# Reading a minibinder's interface with a TetR family regulator

The target is a TetR family transcriptional regulator from Alphaproteobacteria, and the binder is a helical miniprotein of 91 residues.

Target sequence: MTDQLAKRRRGAVLEEVLLEAAWTELAAHGYSDFTMESVAKRAGASRPVIYRRWPTRVSLAAAAISHYVKANPLSVADMGGVRDELCLLLRKFADRAPPRLMRLLFEMTDDMAAAQDNFTHERFPQDALEAIIDRGVARGEIDPARLTPRIIYAPVSLVQHEIAVTAKQITDQAIHEIVDQIFMPLVRPARPAEPWAGRPALKPTAGSSKPTTK

Starting binder: MEEMTEAGKNRRRYLKQRPKLARLLQELRRAVREGVDEETVERVELLRREILDIADRMEFAYGPLPVVAYARRKVAELMAEEEEKRRRARR

In silico complex, binder last:
């Protein structure tokens, strides 16, 4: 217990209070009516305190969204199949924020392009999506040679785009169509692999010893 | 699934190895994200070796496989991430 450690904790608590106030303002009023003044009022802080940490409205909004995403991580358990796992992930992603804020996330991607901020990556459920992909490759549902970043993130991007454009929460039917008609066809192997059979006289495991590890 | 045939034994072995790769990749990713303390670094290395050993054995047994190429690529990506974290944490 040192004075430096206590100062860090007080600073982190203040930032958390400010970011939670900013999130509440964003959720209630959207980005258009989001102001530094209203956040300061809600948090019981002065405007200079906020400006020192986040010089612009956009930077405060981005920080608030990032804080919320970190506090509400998304996960999907192994359900035995990519299709159902991805549908559930997309449902959870869509429900995490009001439709108005989905539009903000889309617009802020353009505004943050000049900043060295990885905001786009932080708002996506990257860990959960990667876990689903790993399992899909292992189950033979996904051909990893077909994976590109654009294909991997297309389902989340399509959900975000539809909510932003329509200003309505995406339906389960639309989620199912994205997964069944777009993602799965793009990543599905051409045919089931049976590497343990169907090869003439190939010696993959015919009584072979296990290789000695290095 | 029956052990009477050589193809049946090969199928059983193959199907057992694939989900293990996914589980180990997830464990490796988790360990890389936990930090750079000595215990975590040692565990990361053990996981890397186990994944690559399985990948090597699968490639030896079955020839080139997309899942093996995927596992090797993911290990390389995660090791680069871990090295960068260690570099930033050095005093």
């Amino acid at each position: 217990m040192t004075d430096q450690l206590a100062k860090r904790r007080r600073g982190a608590v203040l930032e958390e209070v400010l970011l939670e106030a900013a999130w509440t303002e964003l959720a209630a009023h959207g980005y258009s009516d989001f102001t530094m003044e209203s956040v300061a009022k809600r948090a019981g802080a002065s405007r200079p305190v906020i400006y020192r940490r986040w010089p612009t409205r956009v930077s405060l909004a981005a920080a608030a969204i990032s804080h919320y995403v970190k506090a509400n991580p998304l996960s999907v358990a192994d359900m035995g199949g990519v299709r159902d796992e991805l549908c559930l992930l997309l449902r959870k992603f869509a429900d995490r924020a009001p439709p108005r804020l989905m539009r903000l996330l889309f617009e802020m991607t353009d505004d943050m392009a000049a900043a060295q901020d990885n905001f786009t990556h932080e708002r996506f459920p990257q860990d959960a999506l990667e876990a689903i992909i790993d399992r899909g490759v292992a189950r033979g549902e996904i051909d990893p040679a077909r994976l590109t970043p654009r294909i991997i993130y297309a389902p989340v991007s399509l959900v975000q785009h539809e909510i932003a454009v329509t200003a309505k929460q995406i339906t389960d039917q639309a989620i199912h169509e994205i997964v069944d008609q777009i993602f799965m066809p793009l990543v599905r192997p051409a045919r089931p692999a049976e590497p343990w059979a169907g090869r003439p006289a190939l010696k993959p495991t015919a009584g072979s010893s296990k290789p000695t590890t290095k | 699934m029956e052990e009477m045939t050589e193809a049946g034994k090969n199928r059983r072995r193959y199907l057992k190895q694939r989900p293990k790769l996914a589980r180990l990749l997830q464990e490796l990713r988790r360990a890389v994200r936990e930090g750079v303390d000595e215990e975590t670094v040692e565990r990361v290395e053990l996981l890397r070796r186990e994944i690559l050993d399985i990948a090597d054995r699968m490639e030896f047994a079955y020839g080139p496989l997309p899942v093996v190429a995927y596992a090797r690529r993911k290990v390389a990506e995660l090791m680069a991430e871990e090295e960068e974290k260690r570099r930033r944490a050095r005093r």

The starting design lays helices 1 and 3 against the target helix spanning D127 to R139. Binder R29 and R33 pair with acidic residues there, R18 reaches the helix's end, and V67 and Y70 rest on target V137. Binder N10, R11, Y14 and Y62 gather around target W196. Throughout, residues numbered above 100 are the target's, and the rest are the binder's.

None of these binders has been made or tested; all structures and outcomes are computed. Each variant is built from, and compared with, the best design so far, called the template.

## 1. Q26R

Q26, on helix 1, only brushes target A131, D134 and R135. The Q26R form is predicted to grip the target less tightly. It cannot be placed reliably, so its contacts are unknown, though a positive charge beside target R135 may be unwelcome. The template stays.

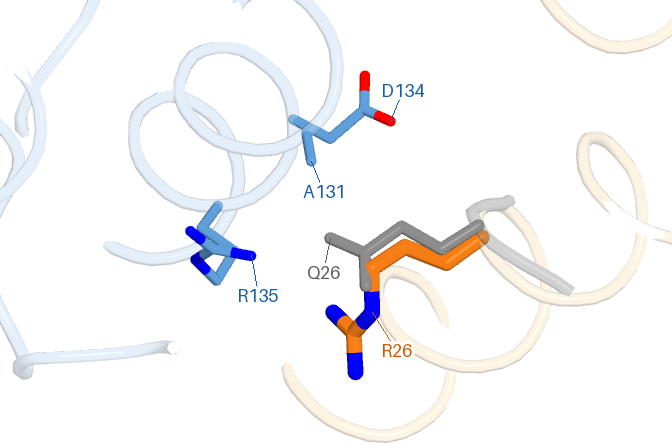
Q26R overlaid on the template's pose, with the old side chain gray, the new one orange, and target A131, D134 and R135 blue. Throughout, dashed lines are the polar contacts of just the one model drawn; some don't hold up in repeat predictions, and the text doesn't count them.

## 2. R18M+R29H+Y70W

R18 hydrogen-bonds to the backbone of target A138, R29 forms salt bridges with E130 and D134, and Y70 hydrogen-bonds to D134 while lying against I133, V137 and P144. This variant's predicted binding is weaker than the template's. No dependable pose emerges. Each change alters a polar group in use, so none can be singled out.

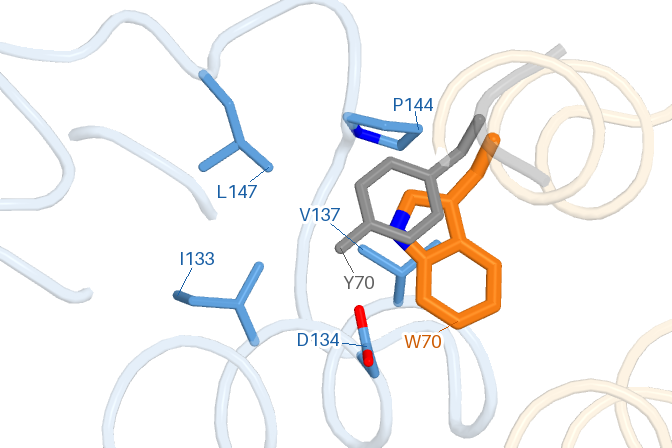
Y70W overlaid on the template's pose, among target I133, D134, V137, P144 and L147.

## 3. Y70A

Here Y70, the helix 3 residue against target D134 and V137, changes alone. Y70A is expected to weaken the complex. The pose is uncertain, but alanine lacks both the ring and the hydroxyl, so lost packing and hydrogen bonding are likely causes.

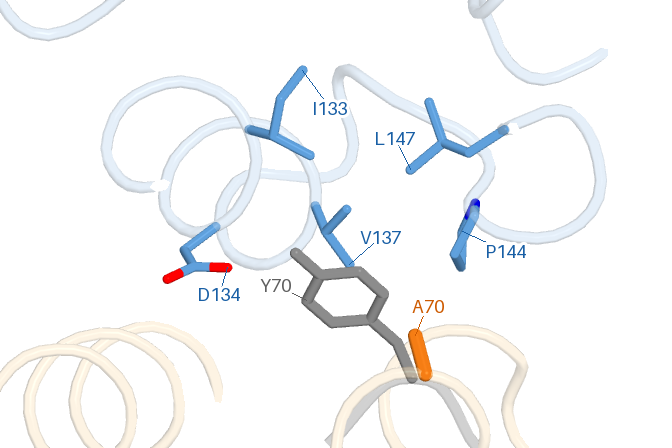
Y70A overlaid on the template's pose, facing target I133, D134, V137 and P144.

## 4. A61E

A61, on helix 2, has no lasting contact with the target. Where A61E is made, predicted affinity climbs. The glutamate grazes target R199 and P200. Attraction to the arginine may help, although so light a contact is thin evidence. This variant becomes the template.

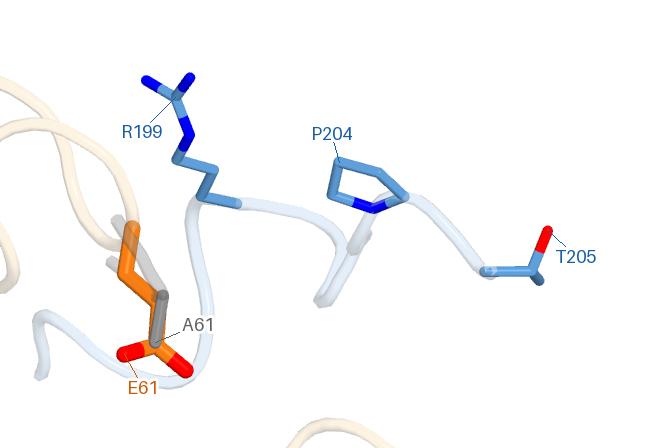
A61E with target R199, P204 and T205.

## 5. N10R+F60E+L65D

N10, on helix 1, lies against target W196 and hydrogen-bonds to its backbone. F60, on helix 2, skims L202, and the loop residue L65 rests on P195. The N10R+F60E+L65D form is modelled to hold the target more tightly.

The binder shifts: R10 lightly meets W196 and T205, while E60 and D65 make no persistent contact. Binder Y14 and Y62 leave P195, and P66 leaves P144. These contacts do not explain the gain, and no single change can claim it. All three are carried forward.

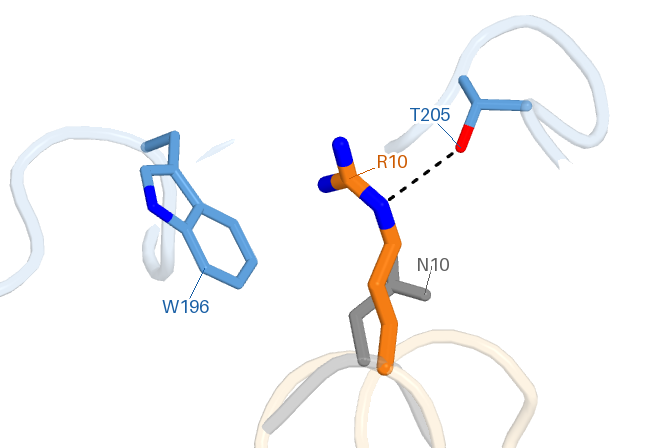
N10R beside target W196 and T205, with the previous binder overlaid on the new pose.

## 6. Q26I

In the current template, Q26 sits against target A131. The Q26I variant's computed binding is stronger than the template's. Isoleucine keeps the same partner, and its nonpolar side chain probably suits alanine's methyl group better than polar glutamine or charged arginine does. Q26I joins the template.

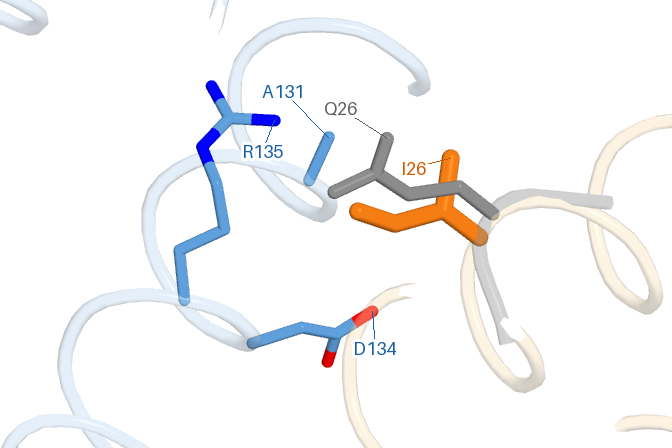
Q26I beside target A131, D134 and R135.

## 7. R11N

R11, on helix 1, forms a salt bridge with target E194 and leans on W196. R11N is expected to leave the complex about as stable as before. Asparagine only grazes P195 and W196, and binder P66 loses P195, which suggests that the lost contacts contribute little. The template keeps R11.

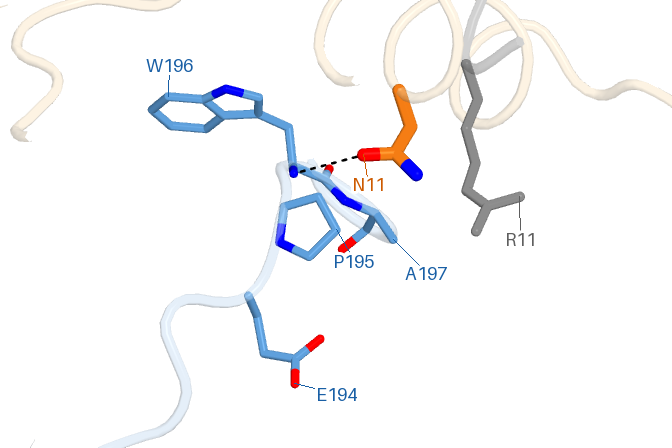
R11N near target E194, P195, W196 and A197.

## 8. R11H

Histidine now replaces the same arginine, the partner of target E194 and W196. With R11H, predicted affinity is essentially preserved. The pose shifts, H11 finds no regular partner, and binder P66 again leaves P195. Position 11 appears to bear little load, and the template is unchanged.

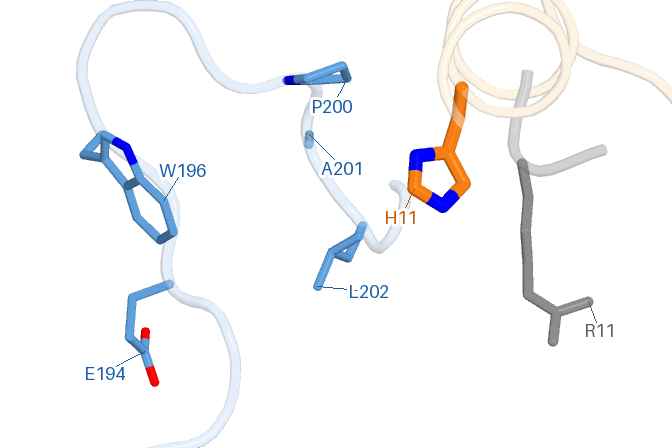
R11H with target E194, W196, P200 and L202.

## 9. R29K

R29, on helix 1, lies along target E130 and pairs with both E130 and D134. The R29K form is predicted to grip far less tightly and is set aside.

Yet lysine keeps those same contacts. Elsewhere, binder A22 loses R135 and Y70 gains L147, which hardly accounts for so large a drop. Arginine's flat guanidinium group may span the carboxylates with better geometry than lysine's amine. Conserving charge need not conserve an interaction's quality.

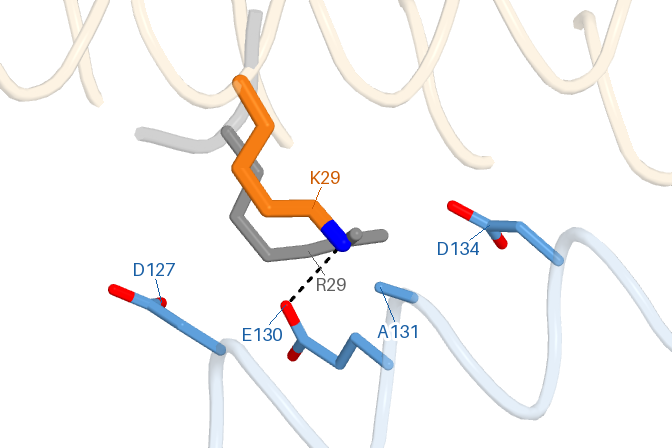
R29K facing target D127, E130, A131 and D134.

## 10. V67I

V67, on helix 3, rests on target V137. For V67I, modelled binding is on par with the template's. Isoleucine touches A138 as well as V137, so there seems to be room for the extra carbon but little reward. V67 stays.

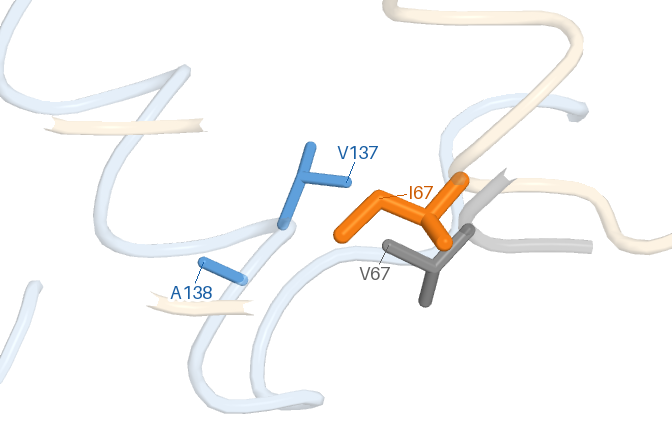
V67I against target V137 and A138.

## 11. R10M+L25Y+Y70W

In the template, R10 skims target R199, L25 on helix 1 lies against D134, and Y70 hydrogen-bonds to D134 while touching V137 and P144. Together, these changes are expected to weaken the complex greatly, and they are not kept.

No reliable pose is found. Larger rings may crowd the space around D134. Both variants containing Y70W fare worse, but neither isolates it.

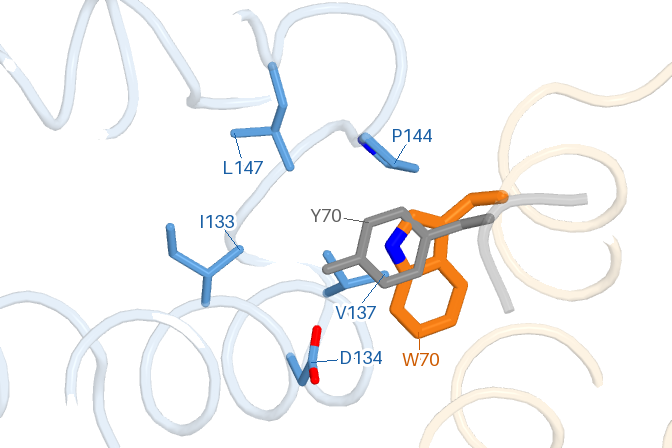
Y70W among target I133, D134, V137, P144 and L147.

## 12. R11L

This change puts a nonpolar side chain where R11 meets target E194 and W196. Where R11L is made, computed affinity holds roughly steady. Leucine still lies on W196, but the salt bridge goes, as does binder P66's contact with P195. As with asparagine and histidine, the bridge seems dispensable. The template stands.

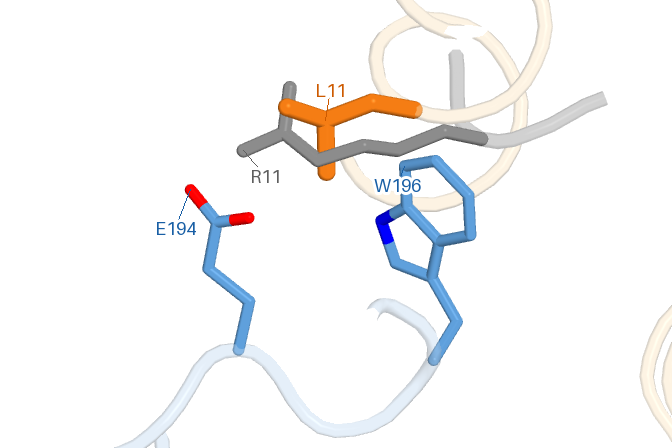
R11L beside target E194 and W196.

## 13. P66I

P66, at the start of helix 3, touches target P195. The P66I form is predicted to grip about as tightly as the template. Isoleucine meets P144 instead, while binder Y14 picks up P195, plausibly an even trade. P66 is retained.

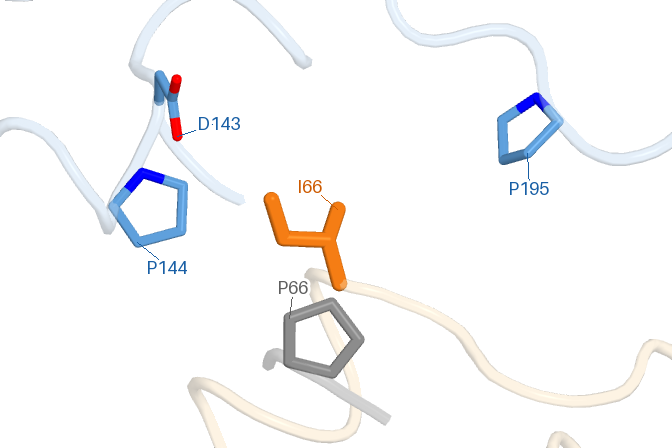
P66I near target D143, P144 and P195.

## 14. L25R+I26T+R33N

Along helix 1, L25 touches target D134, I26 covers A131, and R33 forms salt bridges with D127 and E130. This variant's predicted binding is far weaker than that of the template, which stays.

In a shifted pose, R25 pairs with E130 and D134, T26 loses touch with the target, and N33 hydrogen-bonds to D127. Binder R29 no longer lies along E130, A22 leaves R135, and R11 loses E194. R10 gains a hydrogen bond to the W196 backbone but comes against the like-charged R199. R25 may compete with R29 for the same acids, though the three changes cannot be separated.

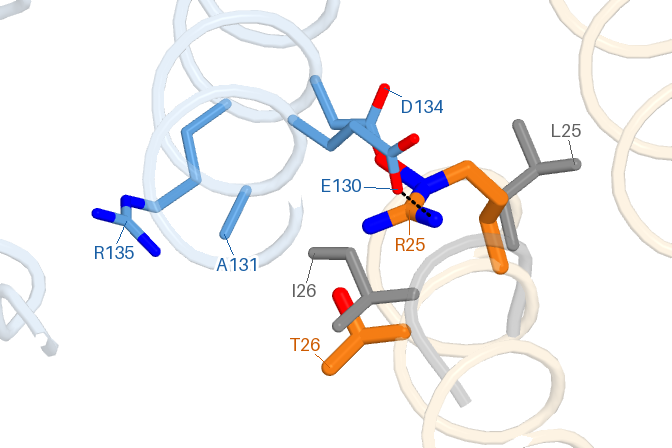
L25R and I26T facing target E130, A131, D134 and R135.

## 15. R18L+R29A+R30E

R18 hydrogen-bonds to the backbone of target V137 and A138, R29 bridges E130 and D134, and neighbouring R30 has no consistent partner. R18L+R29A+R30E is expected to weaken the complex severely and is dropped.

Its placement is uncertain. Removing arginines and adding an acid near an acidic surface is probably costly. Given R29K, the loss of R29 might be enough by itself.

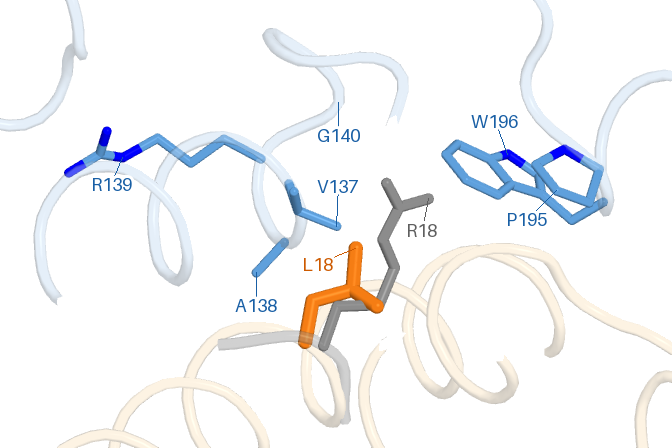
R18L overlaid on the template's pose, near target V137, A138, R139 and G140.

## 16. L15E

L15, on helix 1, makes no sustained contact with the target. With L15E, predicted affinity stays about level. The glutamate sits near the like-charged target E194, while binder R10 gains a hydrogen bond to the backbone of R199. These effects may cancel, or both may be small. The template keeps L15.

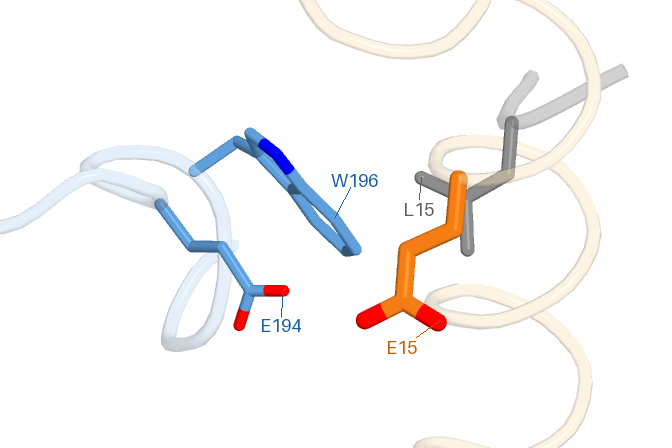
L15E near target E194 and W196.

## The best design and what the target wants

The best design is variant 6, which carries N10R+Q26I+F60E+A61E+L65D and is predicted to bind far better than the start.

Final binder: MEEMTEAGKRRRRYLKQRPKLARLLIELRRAVREGVDEETVERVELLRREILDIADRMEEEYGPDPVVAYARRKVAELMAEEEEKRRRARR

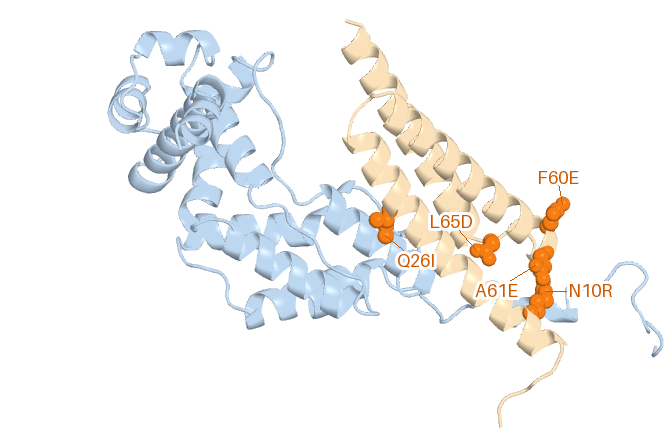
The whole final complex, with the target pale blue, the binder pale orange, and side chains that differ from the start as orange spheres.

The predictions favor a binder centred on the target helix from D127 to R139. The clearest preferences come from single changes: arginine at binder position 29 for target E130 and D134, tyrosine at 70 for D134 and its nonpolar surroundings, and a nonpolar side chain such as isoleucine at 26 over A131. Binder R18, L25 and R33 also contact this helix and look worth keeping, although they are changed only in combination.

Away from that helix, the predictions favor glutamate at 61 and, as a group, R10, E60 and D65. Positions 11, 15, 66 and 67 tolerate the substitutions tried without clear gain.

The changes to avoid, by these predictions, are replacing R29 even with lysine, trimming Y70 to alanine, and placing arginine at 26. With less certainty, so is adding bulky rings or a competing arginine around target D134.